Nanobody design against a Lactobacillus nucleotide modification associated domain-containing protein

The binder covers a surface of the target made mostly of β-strands, with part of a helix and adjoining loops alongside. Aromatic and aliphatic side chains mix there with polar ones, and backbone groups are open to hydrogen bonding. The binder is a 125-residue nanobody (VHH). Nothing here has been measured: all structures and binding effects are computed predictions.

Target sequence: MRKELKHDLIAKAGNKQYTAQYSSCGFRHTNGEMTPTICLANIQDEDENIIADHMWFNYTSDFRKLGELRHGEELKFVARAKKYHKGHGFSKQDYKLTNPKGLEILGDHTYIPLPSTKRLMIGYVLIKNNVHLNTPGEDYIGMYNKWARDEYEKMFGELTKN

Starting nanobody: QVQLVESGGGSVQAGGSLRLSCAASGRTSSINLMAWFRQAPGKERENVAVISWRGGSTYYAESVKGRFTISRDNAKNTVYLQMNSLKPEDTAVYYCAASTSPFIVVFPPDDYDYWGQGTQVTVSS

In silico complex, binder last:
Amino acid sequence: MRKELKHDLIAKAGNKQYTAQYSSCGFRHTNGEMTPTICLANIQDEDENIIADHMWFNYTSDFRKLGELRHGEELKFVARAKKYHKGHGFSKQDYKLTNPKGLEILGDHTYIPLPSTKRLMIGYVLIKNNVHLNTPGEDYIGMYNKWARDEYEKMFGELTKN
Amino acid sequence: QVQLVESGGGSVQAGGSLRLSCAASGRTSSINLMAWFRQAPGKERENVAVISWRGGSTYYAESVKGRFTISRDNAKNTVYLQMNSLKPEDTAVYYCAASTSPFIVVFPPDDYDYWGQGTQVTVSS
């Protein structure tokens, strides 16, 4: 559930700075396509006003560049607020943040890379949620595990050379 | 605005089967996702199976894959969990849950909007 954004965000659609905590990952499923998503919680503006409880975003390359996130890790970012209508007959308004940029993890963090492709990220999301998709033929989990193993060997070899 | 009522729980010997039902009522057209969760004493509530309402995609926890099947009957607004090859480890209160977030598939319990009151499943050795 989101708290409504102030009228300033409606009238002056400019980029503003926000903070939030990583909550979870999931999928957006439209037109037969699975797109990895990231959920940010406790979204606050620069004055620490709570803007929304939770908000889902596509798990874009900008988010993936941060590496693995743990539940509760805090992010800082810049985004644009956008008004939209919901409810019957469009009688209600709500707001969402779009185009998050300048993503930065606040606090101590150990970088663990994420893959660069959507298909590998599907496997990651399934593993993180400890679930299996009931679809024969596509072994998303196996594909991710192979990528992760290769990435670990690359990182381990680099560390031992130092 | 959505009410969920589970049924079909009970006691069964290891290796047996049970079928749980979850009847949805109210504003059921807003449901995007239905799931079964379970909670054993002293443990956190865990995802068991998920079905997307529109596309029919199904997801299963590793611990139940190949033994449990989630399915739906659109005419009855009902979701089922067929549980086969039951083990004592499956003993828990089973909960039906629903999410109304359009197109979003989620797994943690905190991301589900509506919950049933639960039905006890007990598997004895």

Numbering is sequential along each chain and follows no antibody scheme. At the start, the binder's CDR3 lies against the target between Ser24 and Thr30 and also reaches Trp56, Asn129 and Val131. CDR2 and the neighbouring framework meet the target's Phe27, Leu126 and the stretch from His132 to Asn134. Each round alters the binder and is compared with the best design so far.

Bearing the S101K substitution in CDR3, the binder is predicted to bind much less strongly. Its Ser101 has no steady target contact, and the lysine variant cannot be placed with confidence, so contacts do not explain the result. A long, charged side chain may be hard to fit near the target's Trp56. The starting design stays.

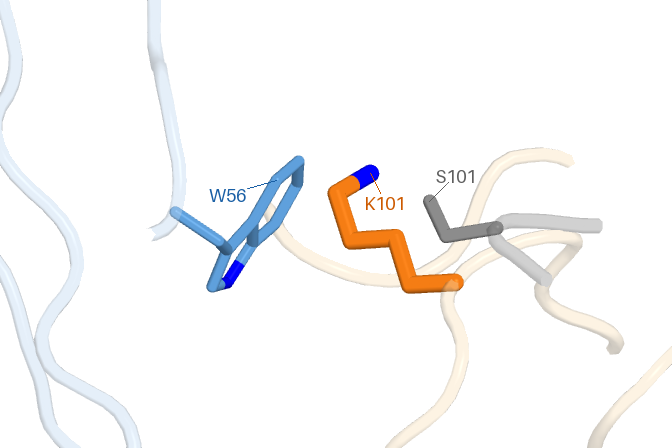
S101K laid onto the earlier pose near Trp56, with the old side chain gray, the new one orange and target residues blue. The close-ups each come from a single predicted structure, whose polar contacts are dashed; the text counts only contacts that most of the models share.

The pair I104L and F107L, both in CDR3, is predicted to be unfavorable for binding. The binder's Ile104 rests against the target's Arg28 and Trp56, and Phe107 against Phe27, Asn129 and Val131. The variant takes a different pose, with Leu104 at the target's Ile127 and Lys128 and Leu107 lacking a steady partner. Hydrophobicity alone seems insufficient to preserve the fit, and neither change is kept.

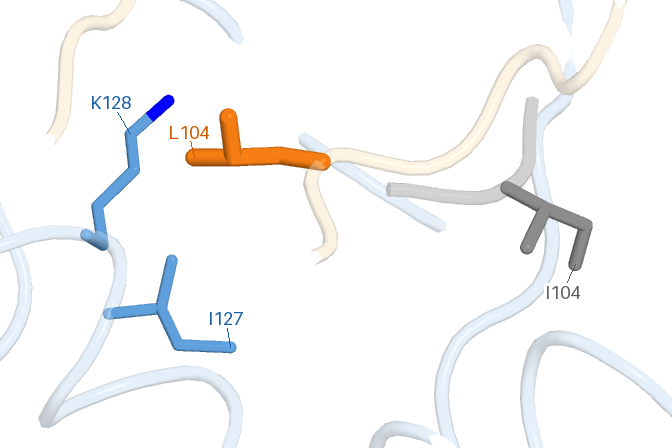
I104L beside the target's Ile127 and Lys128, with the old binder laid onto the new pose.

In our computational screen, S57Q with F107V is predicted to weaken binding greatly, and no reliable pose emerges. Ser57 in CDR2 only grazes the target's His29, whereas Phe107 is well engaged. Valine probably cannot fill the ring's space, though the longer glutamine may also matter. Both are dropped.

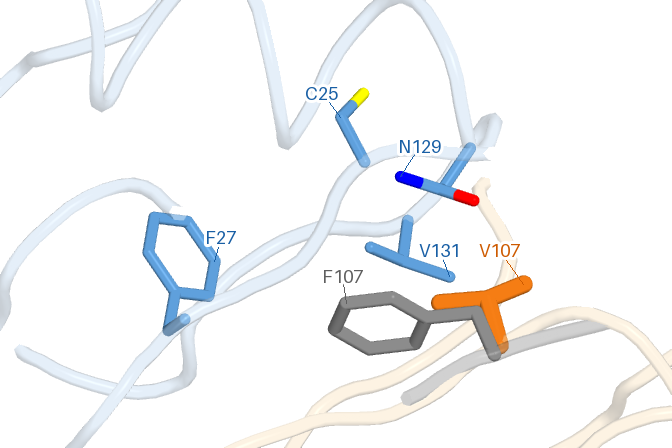
F107V laid onto the earlier pose among the target's Cys25, Phe27, Asn129 and Val131.

F103I in CDR3 is a large predicted loss for binding. The binder's Phe103 forms a backbone hydrogen bond with the target's His29 and leans on Thr30; with isoleucine, the placement becomes uncertain. Isoleucine has the same backbone groups, so a flat ring may be what holds this segment in position. Phe103 stays.

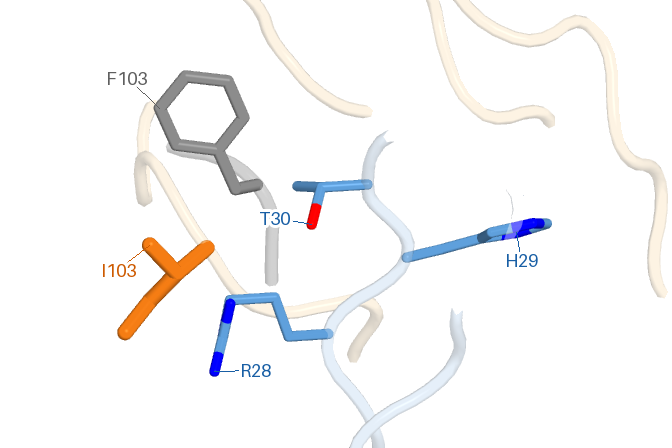
F103I beside the target's Arg28, His29 and Thr30.

Following V105N and P108R in CDR3, the modelled complex is far less stable. The binder's Val105 pairs its backbone with the target's Phe27, and Pro108 sits against Ser24. The variant has no dependable pose. Valine favors an extended strand and proline restricts the loop, so either replacement could loosen CDR3. Neither is adopted.

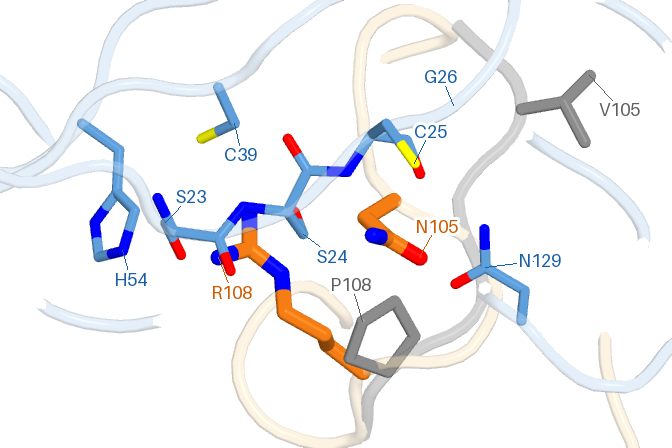
P108R and V105N laid onto the earlier pose near the target's Ser23 to Gly26, His54 and Asn129.

Bearing V105N and V106I, the binder is expected to bind less strongly. The pose shifts: Ile106 leaves the target's Trp56 and takes over the backbone bond to Phe27, while Asn105 meets Trp56 and hydrogen-bonds to Thr37. The binder's Phe103 loses His29 and Thr30, and Ile104 loses Arg28. CDR3 appears to slip out of register, and new contacts from the binder's Gln1, Leu33 and Tyr59 do not compensate. The starting design stays.

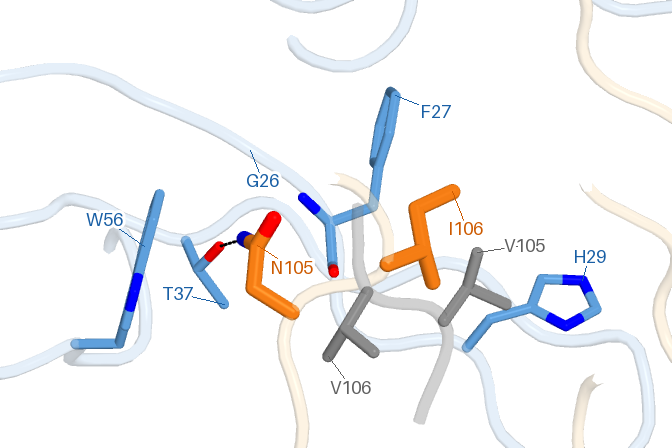
V105N and V106I near the target's Phe27, Thr37 and Trp56, with the old binder laid onto the new pose.

F103Y is predicted to be favorable for binding. Tyrosine retains the ring, the backbone bond to the target's His29 and the contact with Thr30. Elsewhere, the binder's framework Lys65 gains a hydrogen bond to the target's His132. The added hydroxyl has no evident partner, so local contacts do not explain the gain. This becomes the best design so far.

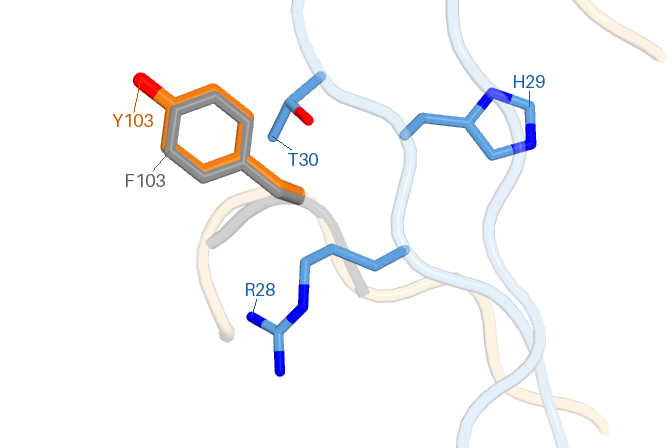
F103Y beside the target's Arg28, His29 and Thr30.

In our computational screen, F107L with D111Y is predicted to weaken binding sharply, leaving the pose unresolved. The pair removes the binder's ring beside the target's Phe27 and the CDR3 carboxylate that hydrogen-bonds to Ser24 next to Trp56. Leucine may underfill one site while tyrosine crowds the other. Both are discarded.

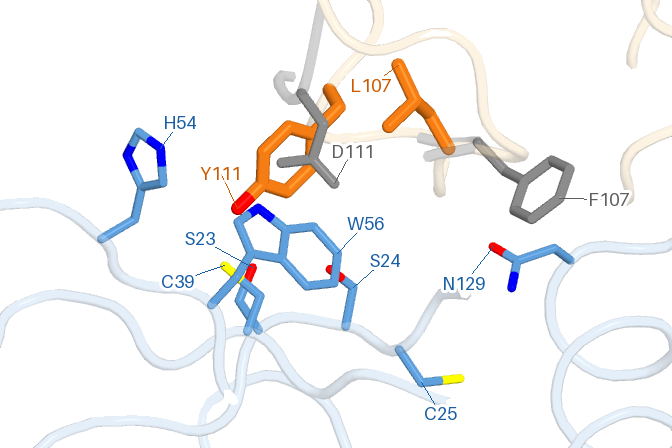
D111Y and F107L near the target's Ser24, Cys25, Trp56 and Asn129.

F107Y with D111L is a large computed loss for binding, also without a trustworthy pose. Position 107 stays aromatic but must accommodate a hydroxyl near the target's Asn129 and Val131, and a leucine side chain at 111 cannot hydrogen-bond to Ser24. Either could be responsible, and neither is kept.

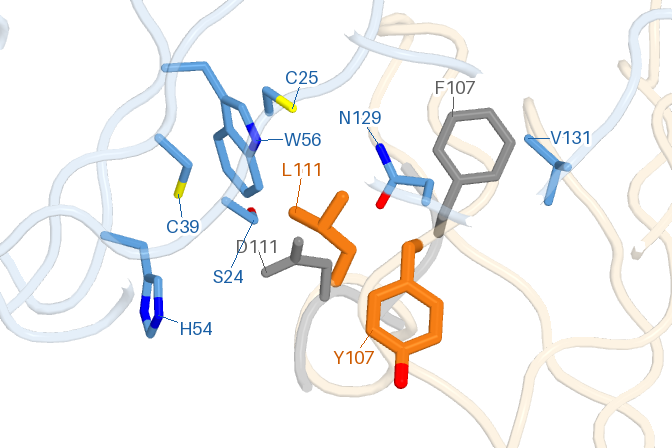
F107Y and D111L laid onto the earlier pose near the target's Ser24, Trp56, Asn129 and Val131.

Following Y59D and I104V, the predicted complex is much less stable and its geometry is uncertain. In the best design so far, Tyr59 in CDR2 lies among the target's Phe27, Met34, Leu126, Val131 and Leu133 and hydrogen-bonds to His29. Burying an aspartate in such an oily patch is likely to be costly, and the shorter Val104 may cover less of Arg28 and Trp56. The pair is dropped.

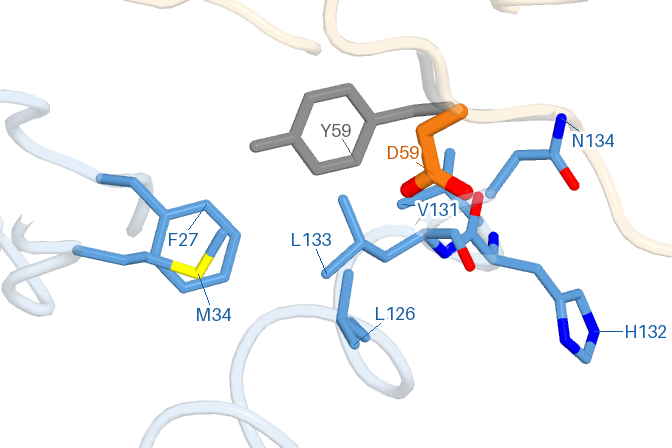
Y59D laid onto the earlier pose among the target's Phe27, Met34, Leu126, Val131 and Leu133.

Bearing Y59F and S101V, the binder is predicted to bind more strongly. Its Phe59 keeps the whole hydrophobic patch while giving up the hydrogen bond to the target's His29, which suggests that the ring matters more than the hydroxyl. Val101 now touches the target's Trp56, offering a compact nonpolar surface where serine made no steady contact. The separate contributions are unknown, and both changes are carried forward.

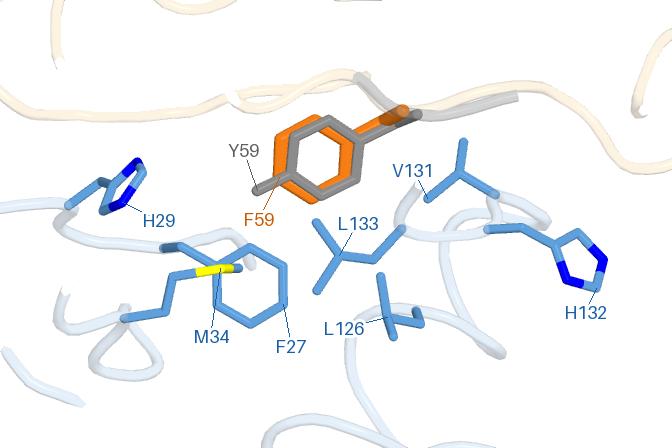
Y59F beside the target's Phe27, His29, Met34, Leu126, Val131 and Leu133.

S52V with T58I, both in CDR2, is predicted to be favorable for binding. Val52 sits against the target's His29, which serine only brushed. Ile58 keeps threonine's backbone bond to the target's Asn134 and adds side-chain contact there. Even polar residues offer surfaces for packing, and the extra carbon plausibly fills gaps beside them. Both join the best design so far.

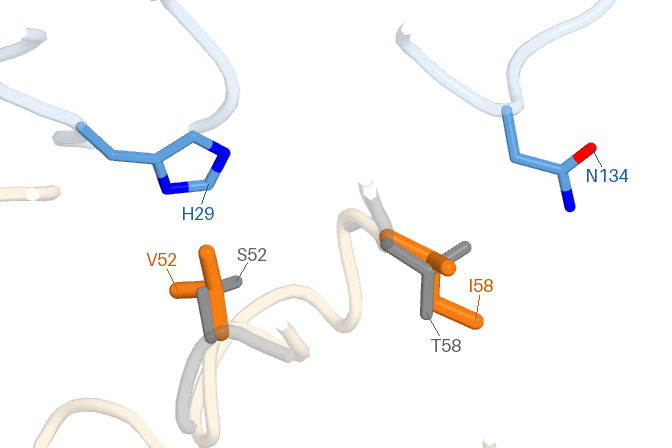
T58I and S52V beside the target's Asn134 and His29.

In our computational screen, F59W with Y103T is predicted to weaken binding greatly, with no convincing placement. Tryptophan may be too large for the patch around the target's Phe27 and Leu133. Threonine removes the binder's ring next to His29 and Thr30, as isoleucine did earlier. The effects cannot be separated, and neither change stays.

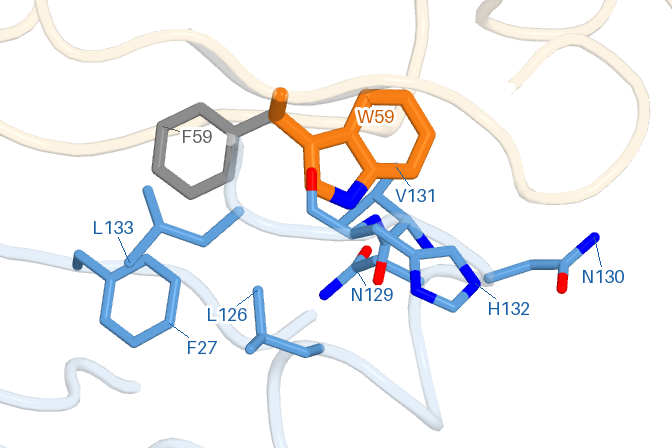
F59W laid onto the earlier pose near the target's Phe27, Leu126, Val131 and Leu133.

F107H is a large predicted loss for binding, and the pose is no longer well defined. This change tests the binder's position 107 alone. Histidine is aromatic but smaller and more polar than phenylalanine, so the site formed by the target's Phe27, Asn129 and Val131 seems to prefer a full-sized nonpolar ring. Phe107 remains.

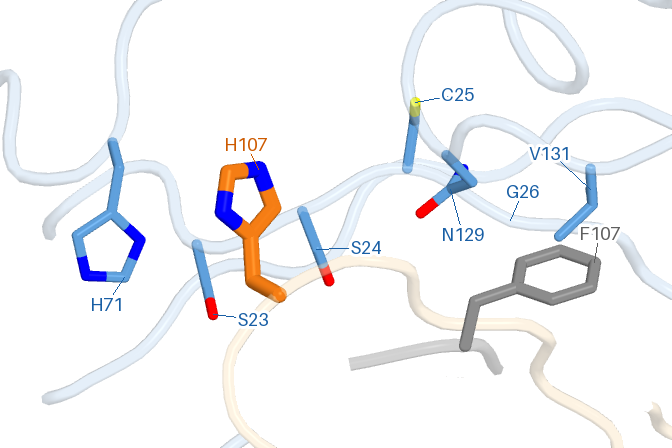
F107H laid onto the earlier pose near the target's Ser23 to Gly26, Asn129 and Val131.

Following Y103F and I104P, the modelled complex is far less stable and cannot be reliably positioned. Phenylalanine at 103 supported the starting pose, making proline the likelier cause. Proline would replace the side chain lying on the target's Arg28 and Trp56 and could kink CDR3 between its backbone bonds to His29 and Phe27. Both are set aside.

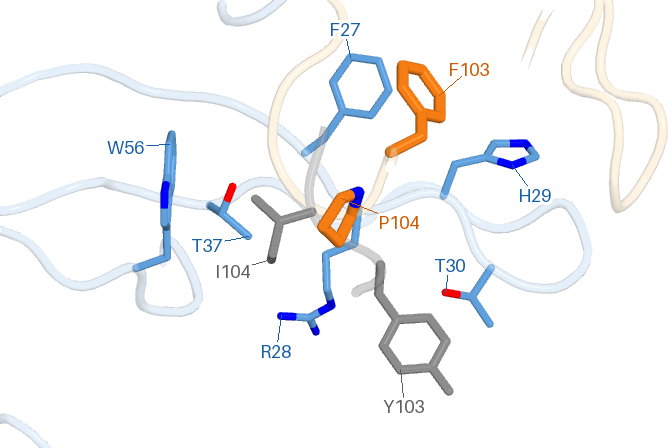
I104P and Y103F near the target's Phe27 to Thr30 and Trp56.

Bearing V101L and V106R, the binder is expected to bind less strongly. Both new side chains still touch the target's Trp56, and Arg106 also reaches Cys39 and hydrogen-bonds to Ser24. However, the binder's Pro108 and Asp111 both lose Ser24, so the added bulk may displace existing partners. The two valines stay.

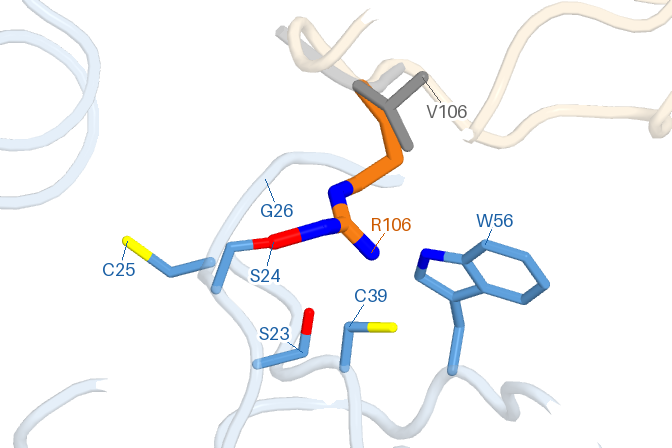
V106R near the target's Ser24, Cys39 and Trp56.

I104W is predicted to be unfavorable for binding. The tryptophan keeps the target's Arg28 and Trp56 and adds Thr37, but the binder's Val101 parts from Trp56, and Pro108 and Asp111 from Ser24. The large ring appears to extend its own reach by pushing the rest of CDR3 away. Ile104 is retained.

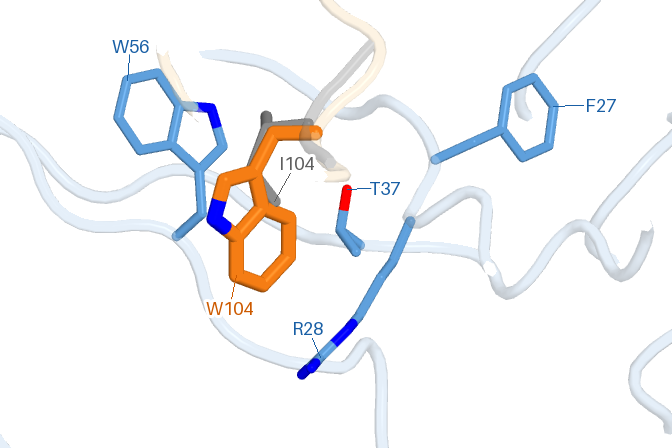
I104W beside the target's Phe27, Arg28, Thr37 and Trp56.

In our computational screen, I58T with D111N is predicted to weaken binding greatly. The binder's Thr58 keeps the backbone bond to the target's Asn134 but loses the side-chain packing. Asn111 gives up the hydrogen bond to Ser24 and only skims Trp56. The charged carboxylate may be a better acceptor than the amide here, though both changes could contribute. Neither is kept.

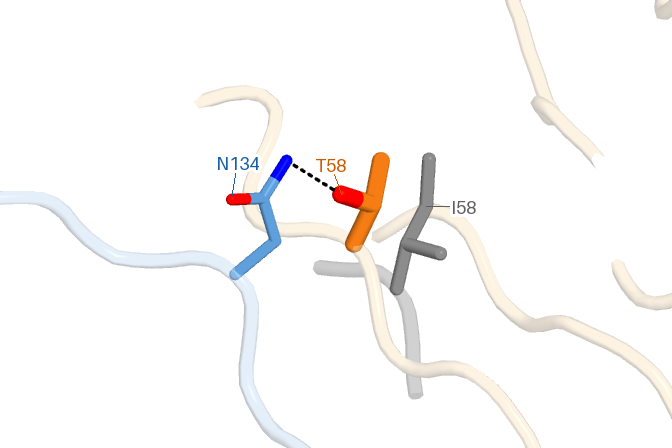
I58T beside the target's Asn134.

The best design overall carries S52V, T58I, Y59F, S101V and F103Y. It is predicted to bind far better than the starting nanobody, and its interface is modelled with confidence.

Final nanobody: QVQLVESGGGSVQAGGSLRLSCAASGRTSSINLMAWFRQAPGKERENVAVIVWRGGSIFYAESVKGRFTISRDNAKNTVYLQMNSLKPEDTAVYYCAASTVPYIVVFPPDDYDYWGQGTQVTVSS

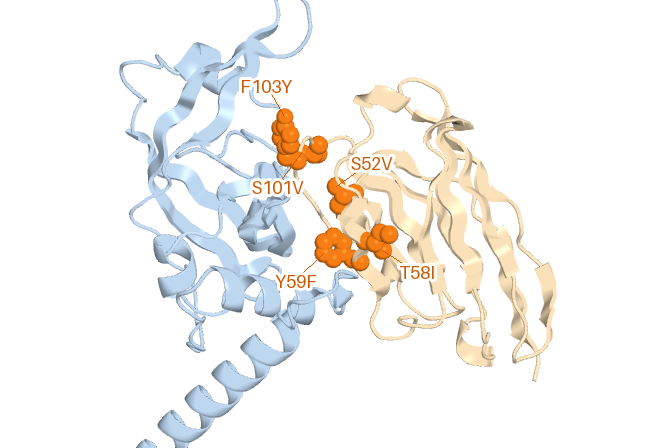
The whole final complex, with the target pale blue, the binder pale orange and the side chains that differ from the start as orange spheres.

The predictions favor a binder that pairs its backbone with the target in two places. In CDR3, Tyr103 and Val105 bond to the target's His29 and Phe27. From CDR2 into the framework, Ile58, Tyr60 and Glu62 bond to the target's Asn134, His132 and Asn130, with Glu62 and Lys65 adding hydrogen bonds to His132.

Around those pairings, the models favor phenylalanine at binder positions 59 and 107, flanking the target's Phe27, and a ring at 103, preferably tyrosine. Compact branched side chains suit the rest: Val101, Ile104 and Val106 around the target's Trp56, Val52 at His29 and Ile58 at Asn134. The target's Ser24 is best served by the binder's Pro108 and Asp111.

The predictions argue against lysine at 101, a smaller or more polar residue at 107, loss of the ring at 103, and tryptophan at 104. On the weaker evidence of paired changes, they also disfavor charge or extra bulk at 59, proline at 104, asparagine at 105, arginine at 106 or 108, and replacing Asp111. The favored designs fill small gaps while leaving the backbone pairing and the Ser24 contacts intact.